Shaping a nanobody against a bacterial DUF4440 protein

The target is a bacterial protein containing a DUF4440 domain.

Target sequence: MRMVDVVILAACAWLVWVPSEAQTGKGLSPTDVRKINESTESAMKAALAKDSATWAALFLDDSAVYPPNEPAVKGRAAIRTWLEKLPPITEFTLINVKVEGREDLAYVLGTYTMTIAPPGAPGPIKDSGKFVTVLRRQADGRWLAAVDMFSSDLPAAPPPK

The binder is a nanobody with three binding loops, CDR1 to CDR3, numbered sequentially along its chain.

Starting sequence: DVQLQESGGGLVQAGGSLRLSCAASGSDYTFLVRGWWRQAPGKEREFVARIFSSGDTDLADSVKGRFTISIDSAENTLALQMNRLKPEDTAVYYCFASLFRSYWGQGTQVTVSS

Computed backbone of the complex, before any changes:
Amino acid sequence: MRMVDVVILAACAWLVWVPSEAQTGKGLSPTDVRKINESTESAMKAALAKDSATWAALFLDDSAVYPPNEPAVKGRAAIRTWLEKLPPITEFTLINVKVEGREDLAYVLGTYTMTIAPPGAPGPIKDSGKFVTVLRRQADGRWLAAVDMFSSDLPAAPPPK
Amino acid sequence: DVQLQESGGGLVQAGGSLRLSCAASGSDYTFLVRGWWRQAPGKEREFVARIFSSGDTDLADSVKGRFTISIDSAENTLALQMNRLKPEDTAVYYCFASLFRSYWGQGTQVTVSS
């Protein structure tokens, strides 16, 4: 009875090691990853609804956006003003490619596609690119952005010859 | 698709002035950044001036005090006022605009004779 129990326990210990197939949310709980993905979805919804106040509320008071071709936009109030100046966004997709973090700090690497339809324009403006967002968990379990940096994948078109 | 069209280039004597304009295709585009670059024969394209949606401006050292960048809010057109022109200002001047992605105009020739 004793020797059989020892052999069974030793064999079961070796079967517990299963390698992970894919890592999303490394260093975070499944709840934290879900809340971060909900934050991404909330940003897309607010943008499509033209609700700059709700969109800016996804950022910390002491946060910044680092857009291409212009200086950083620092603070939630300045971010709201910057978002209000955007022409209407008619299509907006954010895809979180990697979510990693530890405790109450996380980062997201992702891609975006976007269609902007300025009023009175002859047609839409399309863009696509990548982003990095750094987030912090709040006491209520929400994750708010501390830093958002993004850049277009589309090269500047050279002048026509 | 957005297209930018420059106007106002030409031939001028040194010490003279020119005003360049740039219009976007369509009506009321709101770009986050607009500006001017120039390219002289055999040289790389260089920054001249830019204006942000905040109204802040940034000018190259070589043109500070001589050039002014502005937006005509009534027509939503970009302008570059070029005063006290020098032969070294001779170049093709390109309009630039950005709303995340970038757009360039076809260019307008400025020639400053000595």
């Amino acid at each position: 009875m004793r020797m059989v129990d020892v052999v069974i326990l030793a064999a079961c210990a070796w079967l517990v090691w299963v390698p992970s197939e894919a890592q999303t949310g490394k260093g975070l709980s499944p709840t934290d990853v879900r809340k971060i993905n909900e934050s991404t979805e909330s940003a897309m919804k607010a943008a499509l609804a033209k609700d700059s106040a709700t969109w800016a509320a996804l950022f910390l008071d002491d946060s910044a956006v680092y857009p291409p071709n212009e200086p950083a936009v620092k603070g939630r109030a300045a971010i709201r003003t910057w978002l209000e100046k955007l022409p209407p966004i008619t299509e907006f997709t954010l895809i979180n490619v990697k979510v990693e973090g530890r405790e109450d700090l996380a980062y997201v690497l992702g891609t975006y596609t976007m269609t902007i339809a300025p009023p009175g324009a002859p047609g839409p403006i399309k863009d696509s690119g990548k982003f990095v967002t750094v987030l912090r968990r709040q006491a209520d379990g929400r994750w708010l952005a501390a830093v958002d940096m993004f850049s277009s994948d589309l090269p500047a078109a050279p002048p026509p010859k | 698709d957005v297209q930018l069209q420059e106007s106002g280039g030409g031939l001028v004597q040194a010490g003279g002035s020119l005003r360049l304009s740039c219009a976007a295709s369509g009506s009321d585009y709101t770009f986050l950044v607009r500006g001017w670059w120039r390219q002289a024969p055999g040289k790389e394209r260089e920054f001249v001036a830019r204006i942000f949606s905040s109204g802040d401006t940034d000018l190259a050292d070589s043109v500070k005090g001589r050039f002014t960048i502005s937006i005509d809010s009534a027509e939503n057109t970009l302008a570059l006022q070029m005063n006290r022109l020098k032969p070294e200002d001779t170049a093709v001047y390109y309009c630039f605009a950005s709303l995340f992605r970038s757009y360039w105009g076809q260019g307008t020739q400025v020639t400053v004779s000595s």

The site on the target includes a loop from P67 to P71, helical W82 with nearby L86 and P87, and strands bearing M114, I116, I125 and F150. Proline-rich stretches lie at P118 to P124 and L154 to K161. All structures and changes in binding are computed, and none is confirmed by measurement. Each variant is compared with the baseline, the best design so far.

Introduce Y29→A/T30→E/F96→H and what you get is a decline in predicted binding. In the baseline, CDR1 Y29 rests on target P118, A121, P122 and I125, T30 grazes K85 and P87, and CDR3 F96 meets N69. The variant cannot be placed reliably. Stripping a ring from a nonpolar surface may hurt, but the three mutations cannot be separated.

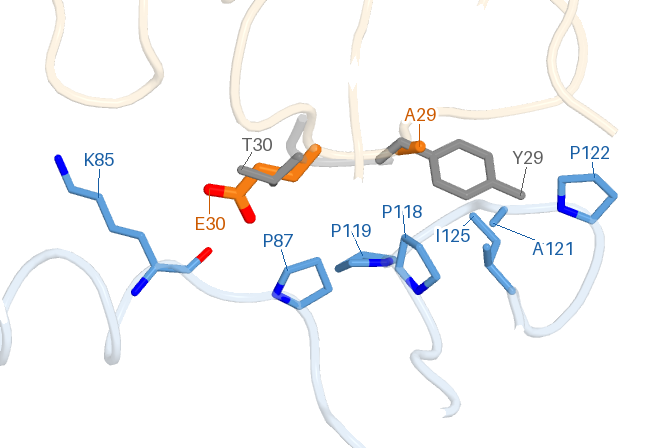
Y29→A/T30→E near target P87, P118 and I125, with old side chains gray, new ones orange and target residues blue. Only one of the repeated predictions is pictured each time, with dashes for its possible hydrogen bonds; the description keeps to bonds found in a majority of the models.

The binder with V33→I/F100→L/R101→H is a weaker predicted hit than the baseline. CDR1 V33 lies against target N69 and E70. In CDR3, F100 nestles among target P68, W82, L86, M114, I116 and F150, while R101 hydrogen-bonds to the K126 backbone and contacts D127 and L154. No dependable pose emerges; leucine may underfill the hydrophobic pocket, and histidine lacks arginine's reach.

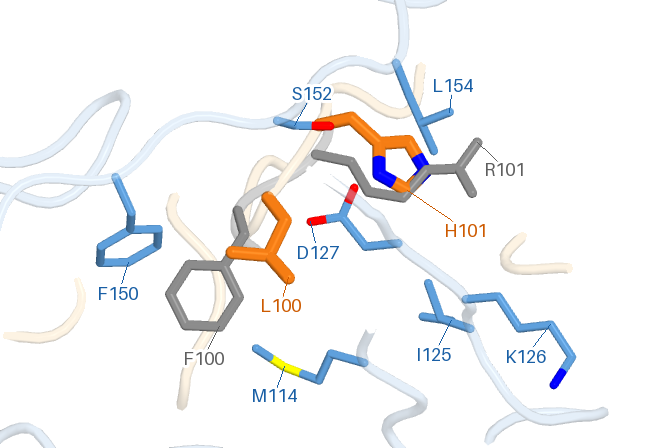
F100→L/R101→H near target M114, K126, D127 and F150.

Should V33→S/Y103→W be made, recognition of the target is predicted to improve. The smaller S33 only brushes target N69 and E70, while CDR3 W103 leans on I125, which tyrosine scarcely reached. The binder shifts: S27 bonds to the target's P119 backbone and F31 meets P87, as L32 leaves L86. More room at one position and a broader ring at the other may both help. This becomes the baseline.

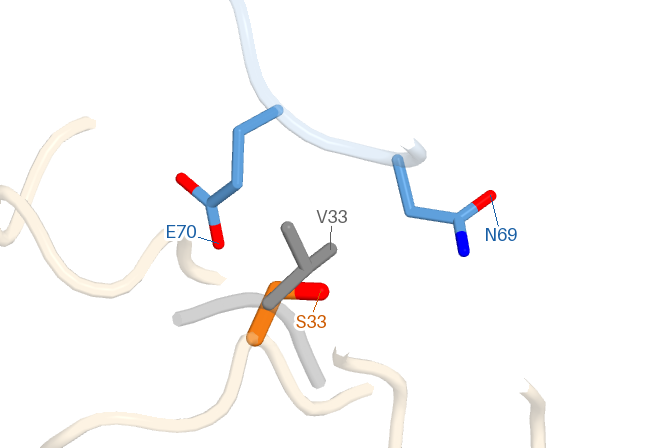
V33→S beside target N69 and E70.

Consider G26→E/L32→Q/F52→L. Relative to the baseline, predicted affinity is sharply lowered, and the binder's position is uncertain. G26 and L32 hardly touch the target, but CDR2 F52 covers its E70 and P71. Losing that ring against a proline is one possible cause; losing a flexible glycine is another.

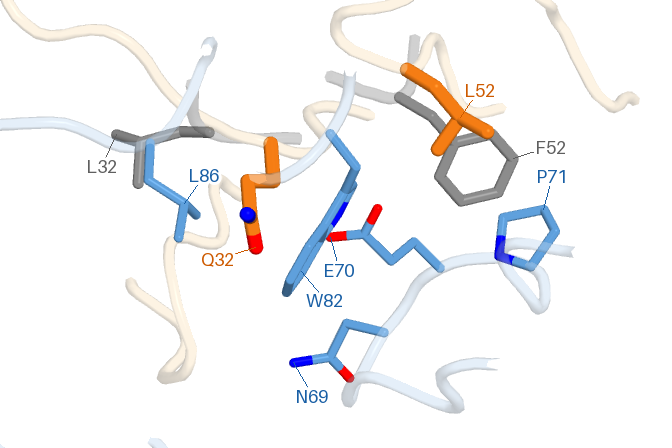
F52→L/L32→Q near target E70, P71 and W82.

Introduce F96→W/S98→A and modelled binding improves. F96 has no lasting contact in the baseline, whereas W96 just reaches target N69. A98 still sits against N69 but gives up serine's hydrogen bond, and binder S33 gains one to the N69 backbone. A snug fit here may matter more than that particular serine bond. Both mutations are carried forward.

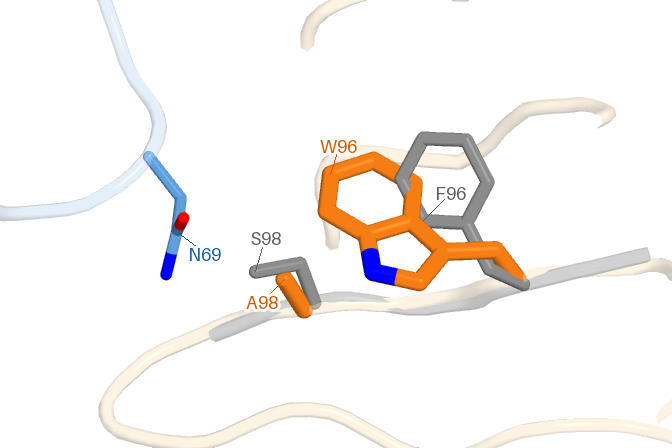
S98→A/F96→W around target N69.

The binder with S27→Y/Y29→S/F100→Y is a much weaker predicted hit, with no trustworthy pose. The mutations alter S27, bonded to the target's P119 backbone, Y29, resting on P118, and F100, now against M114, D127 and F150. Burying an added hydroxyl in that mostly nonpolar pocket could be costly, though this variant does not isolate it.

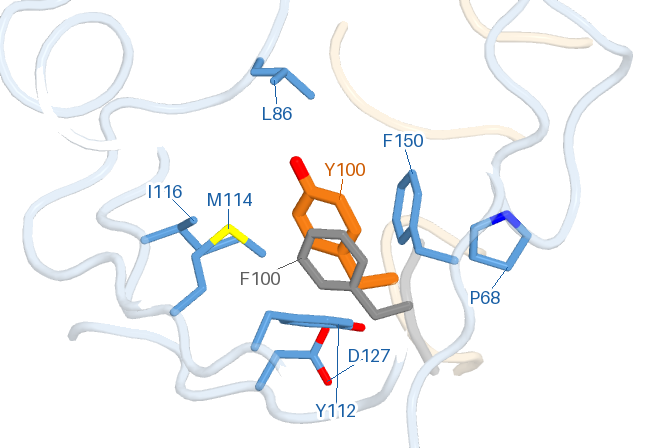
F100→Y near target M114, I116 and F150.

Should F31→T/A98→V/S102→G be made, predicted recognition deteriorates greatly. CDR1 F31 spans target P87, I116, P118 and I125, a surface threonine is too small to cover. Valine may crowd target N69 where A98 fits, and glycine may loosen CDR3 where S102 skims A157. These remain inferences, since the complex is not modelled convincingly.

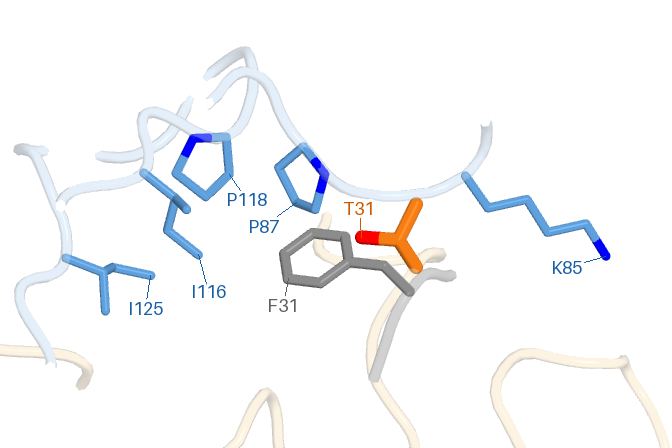
F31→T near target P87, I116, P118 and I125.

Consider S27→Y/R50→L. Predicted affinity is neither appreciably raised nor lowered. Y27 trades serine's bond to target P119 for one to the G123 backbone and lies along A121, P122 and I125. CDR2 position 50 makes no steady contact with either side chain. As the pose moves, binder S33 and S53 lose bonds to target E70, perhaps offsetting the gains. The baseline stays.

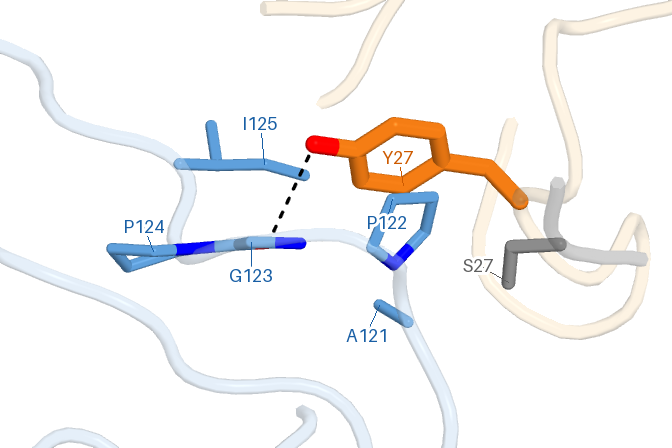
S27→Y beside target P122, G123 and I125, with the old binder laid onto the new pose.

Introduce F31→Y/F52→Y and there is essentially no shift in predicted binding. Y31 keeps target P87 and P118 and adds K85, but leaves I116 and I125. Y52 covers E70 and P71 as phenylalanine does. Both positions seem able to accommodate a hydroxyl when the ring remains, but neither mutation is adopted here.

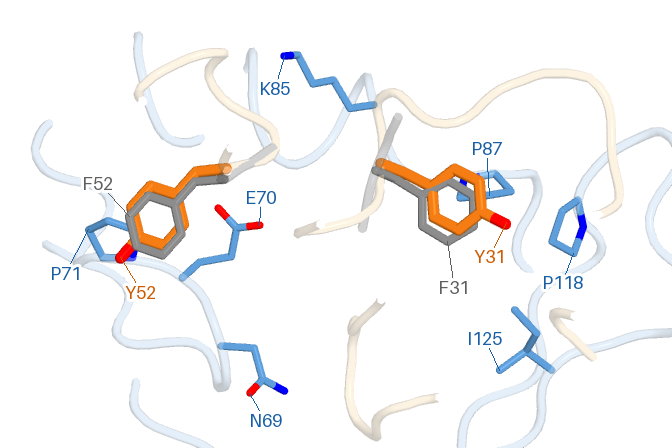
F31→Y/F52→Y near target E70, P71, P87 and P118.

The binder with Y29→H/S33→T/A98→M is a far weaker predicted hit and has no clear placement. Y29 normally touches target P118. S33 hydrogen-bonds to N69 and E70, and A98 also abuts N69, so enlarging both may overcrowd this target loop.

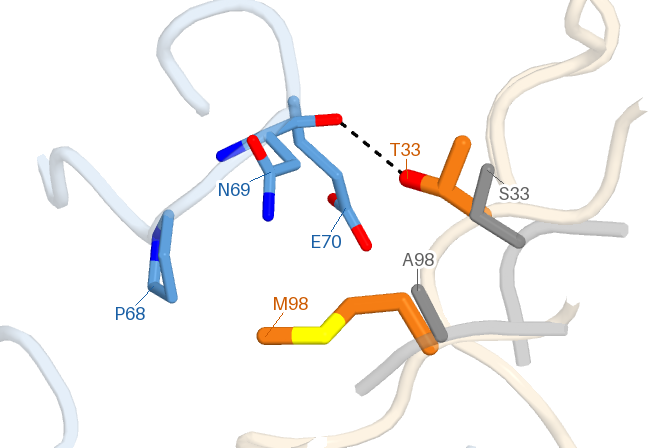
S33→T/A98→M beside target P68, N69 and E70.

Should F31→Y/S53→L be made, recognition is expected to deteriorate. Y31 contacts target P87 and P119 but leaves I116, P118 and I125. In CDR2, L53 keeps a backbone bond to target E70 while losing serine's side-chain bond to it and the backbone bond to K85. Since Y31 was tolerated earlier, leucine beside these charged residues is the likelier cause.

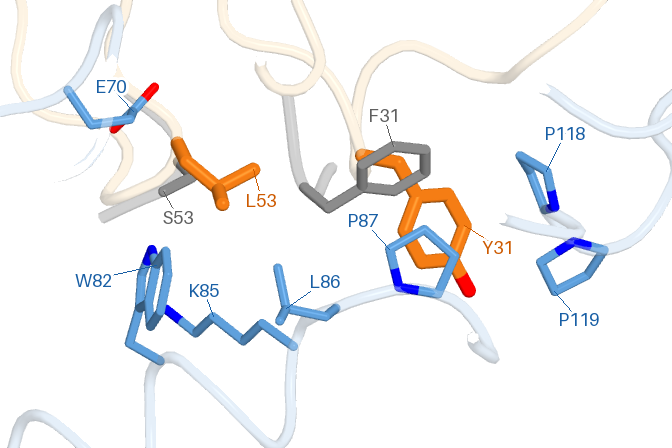
F31→Y/S53→L near target E70, K85 and P87.

Consider S33→I/A98→K. Predicted affinity is greatly lowered, and no reliable pose is found. Both small residues flanking target N69 grow again. Isoleucine has no hydroxyl to offer the N69 backbone, and lysine brings length and charge to a spot that holds a methyl group.

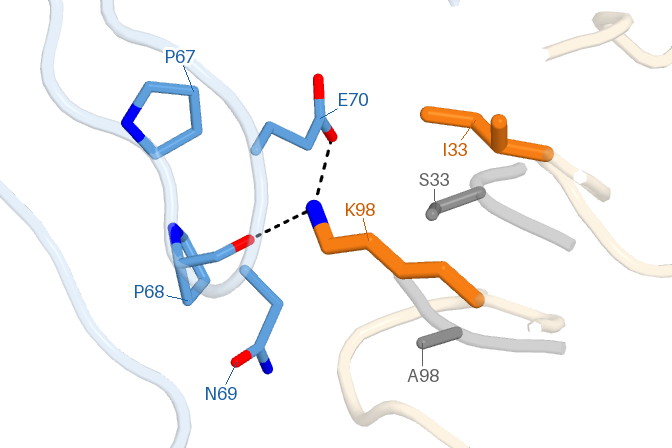
A98→K/S33→I beside target P67 to E70.

Introduce S27→Y/S33→Y and modelled binding declines steeply. Y27 exchanges the target P119 bond for contacts with P118, G120, A121 and P122. Y33, however, loses serine's hold on N69 and E70, and binder S53 loses a bond to E70. A new salt bridge from binder R34 to E70 does not compensate. With Y27 tolerated before, bulk at position 33 is the main suspect.

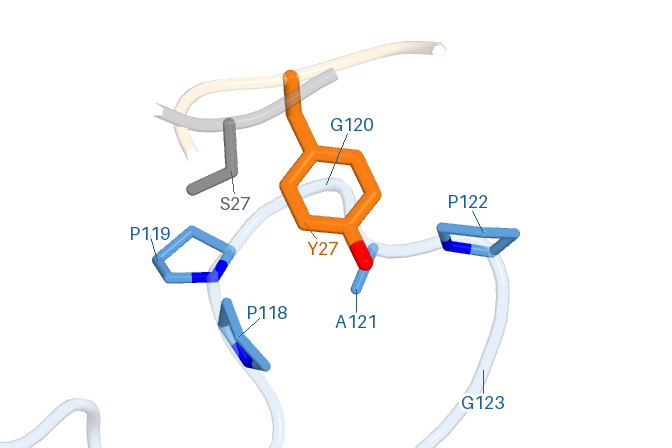
S27→Y along target P118 to G123.

The binder with S27→T/L32→K is a much weaker predicted hit. T27 bonds backbone to backbone with target G120, replacing the bond to P119, and K32 presses on E70, which leucine only grazed. The pose shifts, pulling binder F31 off target P87 and P118 and costing S33 its E70 bond. These losses may outweigh F100's new contacts with target W82 and L86.

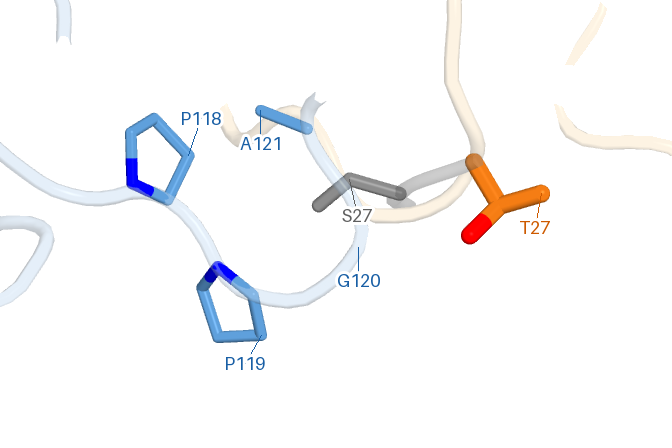
S27→T near target P119 and G120.

Should S54→Q/L99→A be made, predicted recognition deteriorates severely, leaving the pose in doubt. CDR2 S54 lightly touches target E70 and K85. CDR3 L99 bonds to N69 through its backbone, which alanine could also do, so the baseline contacts do not explain this result.

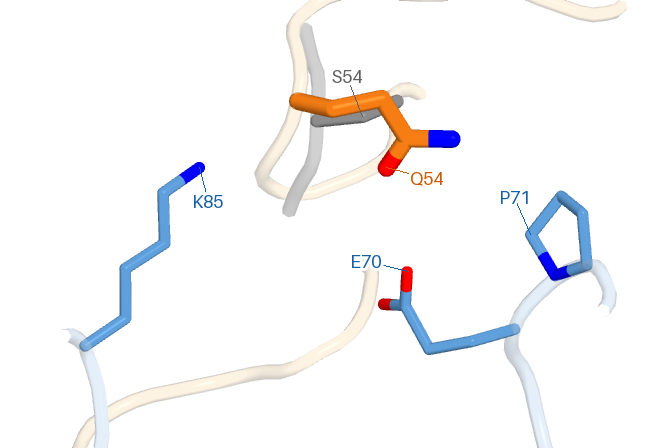
S54→Q near target E70, P71 and K85, with the variant laid onto the earlier design's pose.

Consider S27→Y/F31→Y/R50→L. Predicted affinity is raised. Y27 again swaps target P119 for A121, P122, I125 and the G123 backbone bond. Y31 keeps P87 and P118 but releases I116 and I125, and L50 stays clear of the target. In the shifted pose, binder L99 reaches I116 and F100 reaches P67, while S33 loses its hydrogen bonds. Only F31→Y separates this from the neutral S27→Y/R50→L, so Y31 appears to help in this setting. All three enter the baseline.

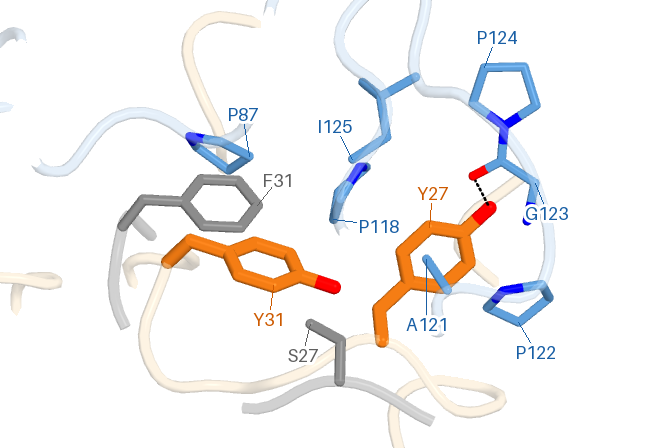
F31→Y/S27→Y near target P87, P118, P122 and I125.

Introduce S33→P/F52→W and predicted binding falls steeply, with no credible pose. S33 now only skirts target N69 and E70, but proline could distort CDR1. Tryptophan may be too large for F52's place on target E70 and P71. Either could be responsible.

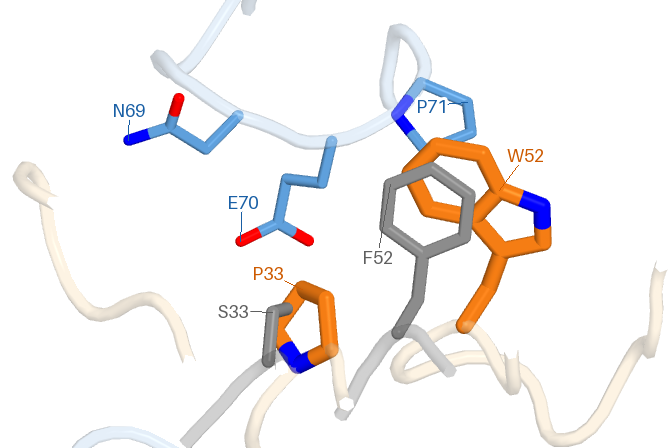
S33→P/F52→W near target N69, E70 and P71.

The best design therefore carries S27→Y/F31→Y/V33→S/R50→L/F96→W/S98→A/Y103→W. It is predicted to bind far better than the start, with moderate confidence in its interface.

Final sequence: DVQLQESGGGLVQAGGSLRLSCAASGYDYTYLSRGWWRQAPGKEREFVALIFSSGDTDLADSVKGRFTISIDSAENTLALQMNRLKPEDTAVYYCWAALFRSWWGQGTQVTVSS

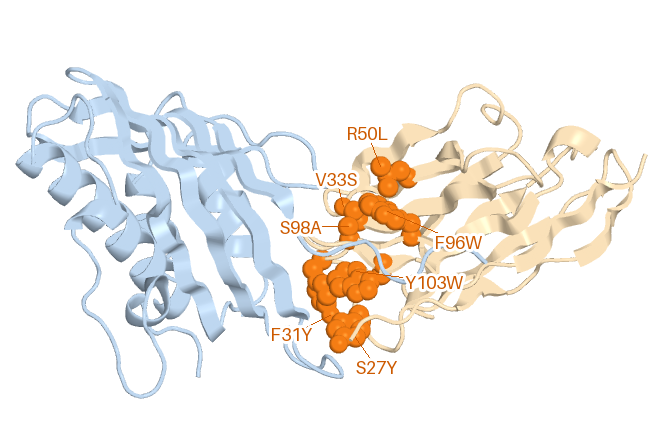
The final complex, with the target pale blue, the binder pale orange and side chains that differ from the start as orange spheres.

The predictions favor a binder that covers this target's nonpolar surfaces with aromatic rings. F100 fills the pocket around target W82, M114 and F150, with L99 on I116 and R101 reaching the K126 backbone and D127. Y27 and Y31 together cover the target's prolines, W103 rests on I125, and phenylalanine or tyrosine at position 52 lies over E70 and P71. Around target N69, they favor small side chains, S33 and A98, accompanied by W96, with polar S53 near E70.

They disfavor enlarging positions 33 and 98, replacing F100, shrinking L99, or removing the rings at 31 and 52. Because these mutations always come with others, the warnings are inferences, best supported where repeated, as with crowding around target N69.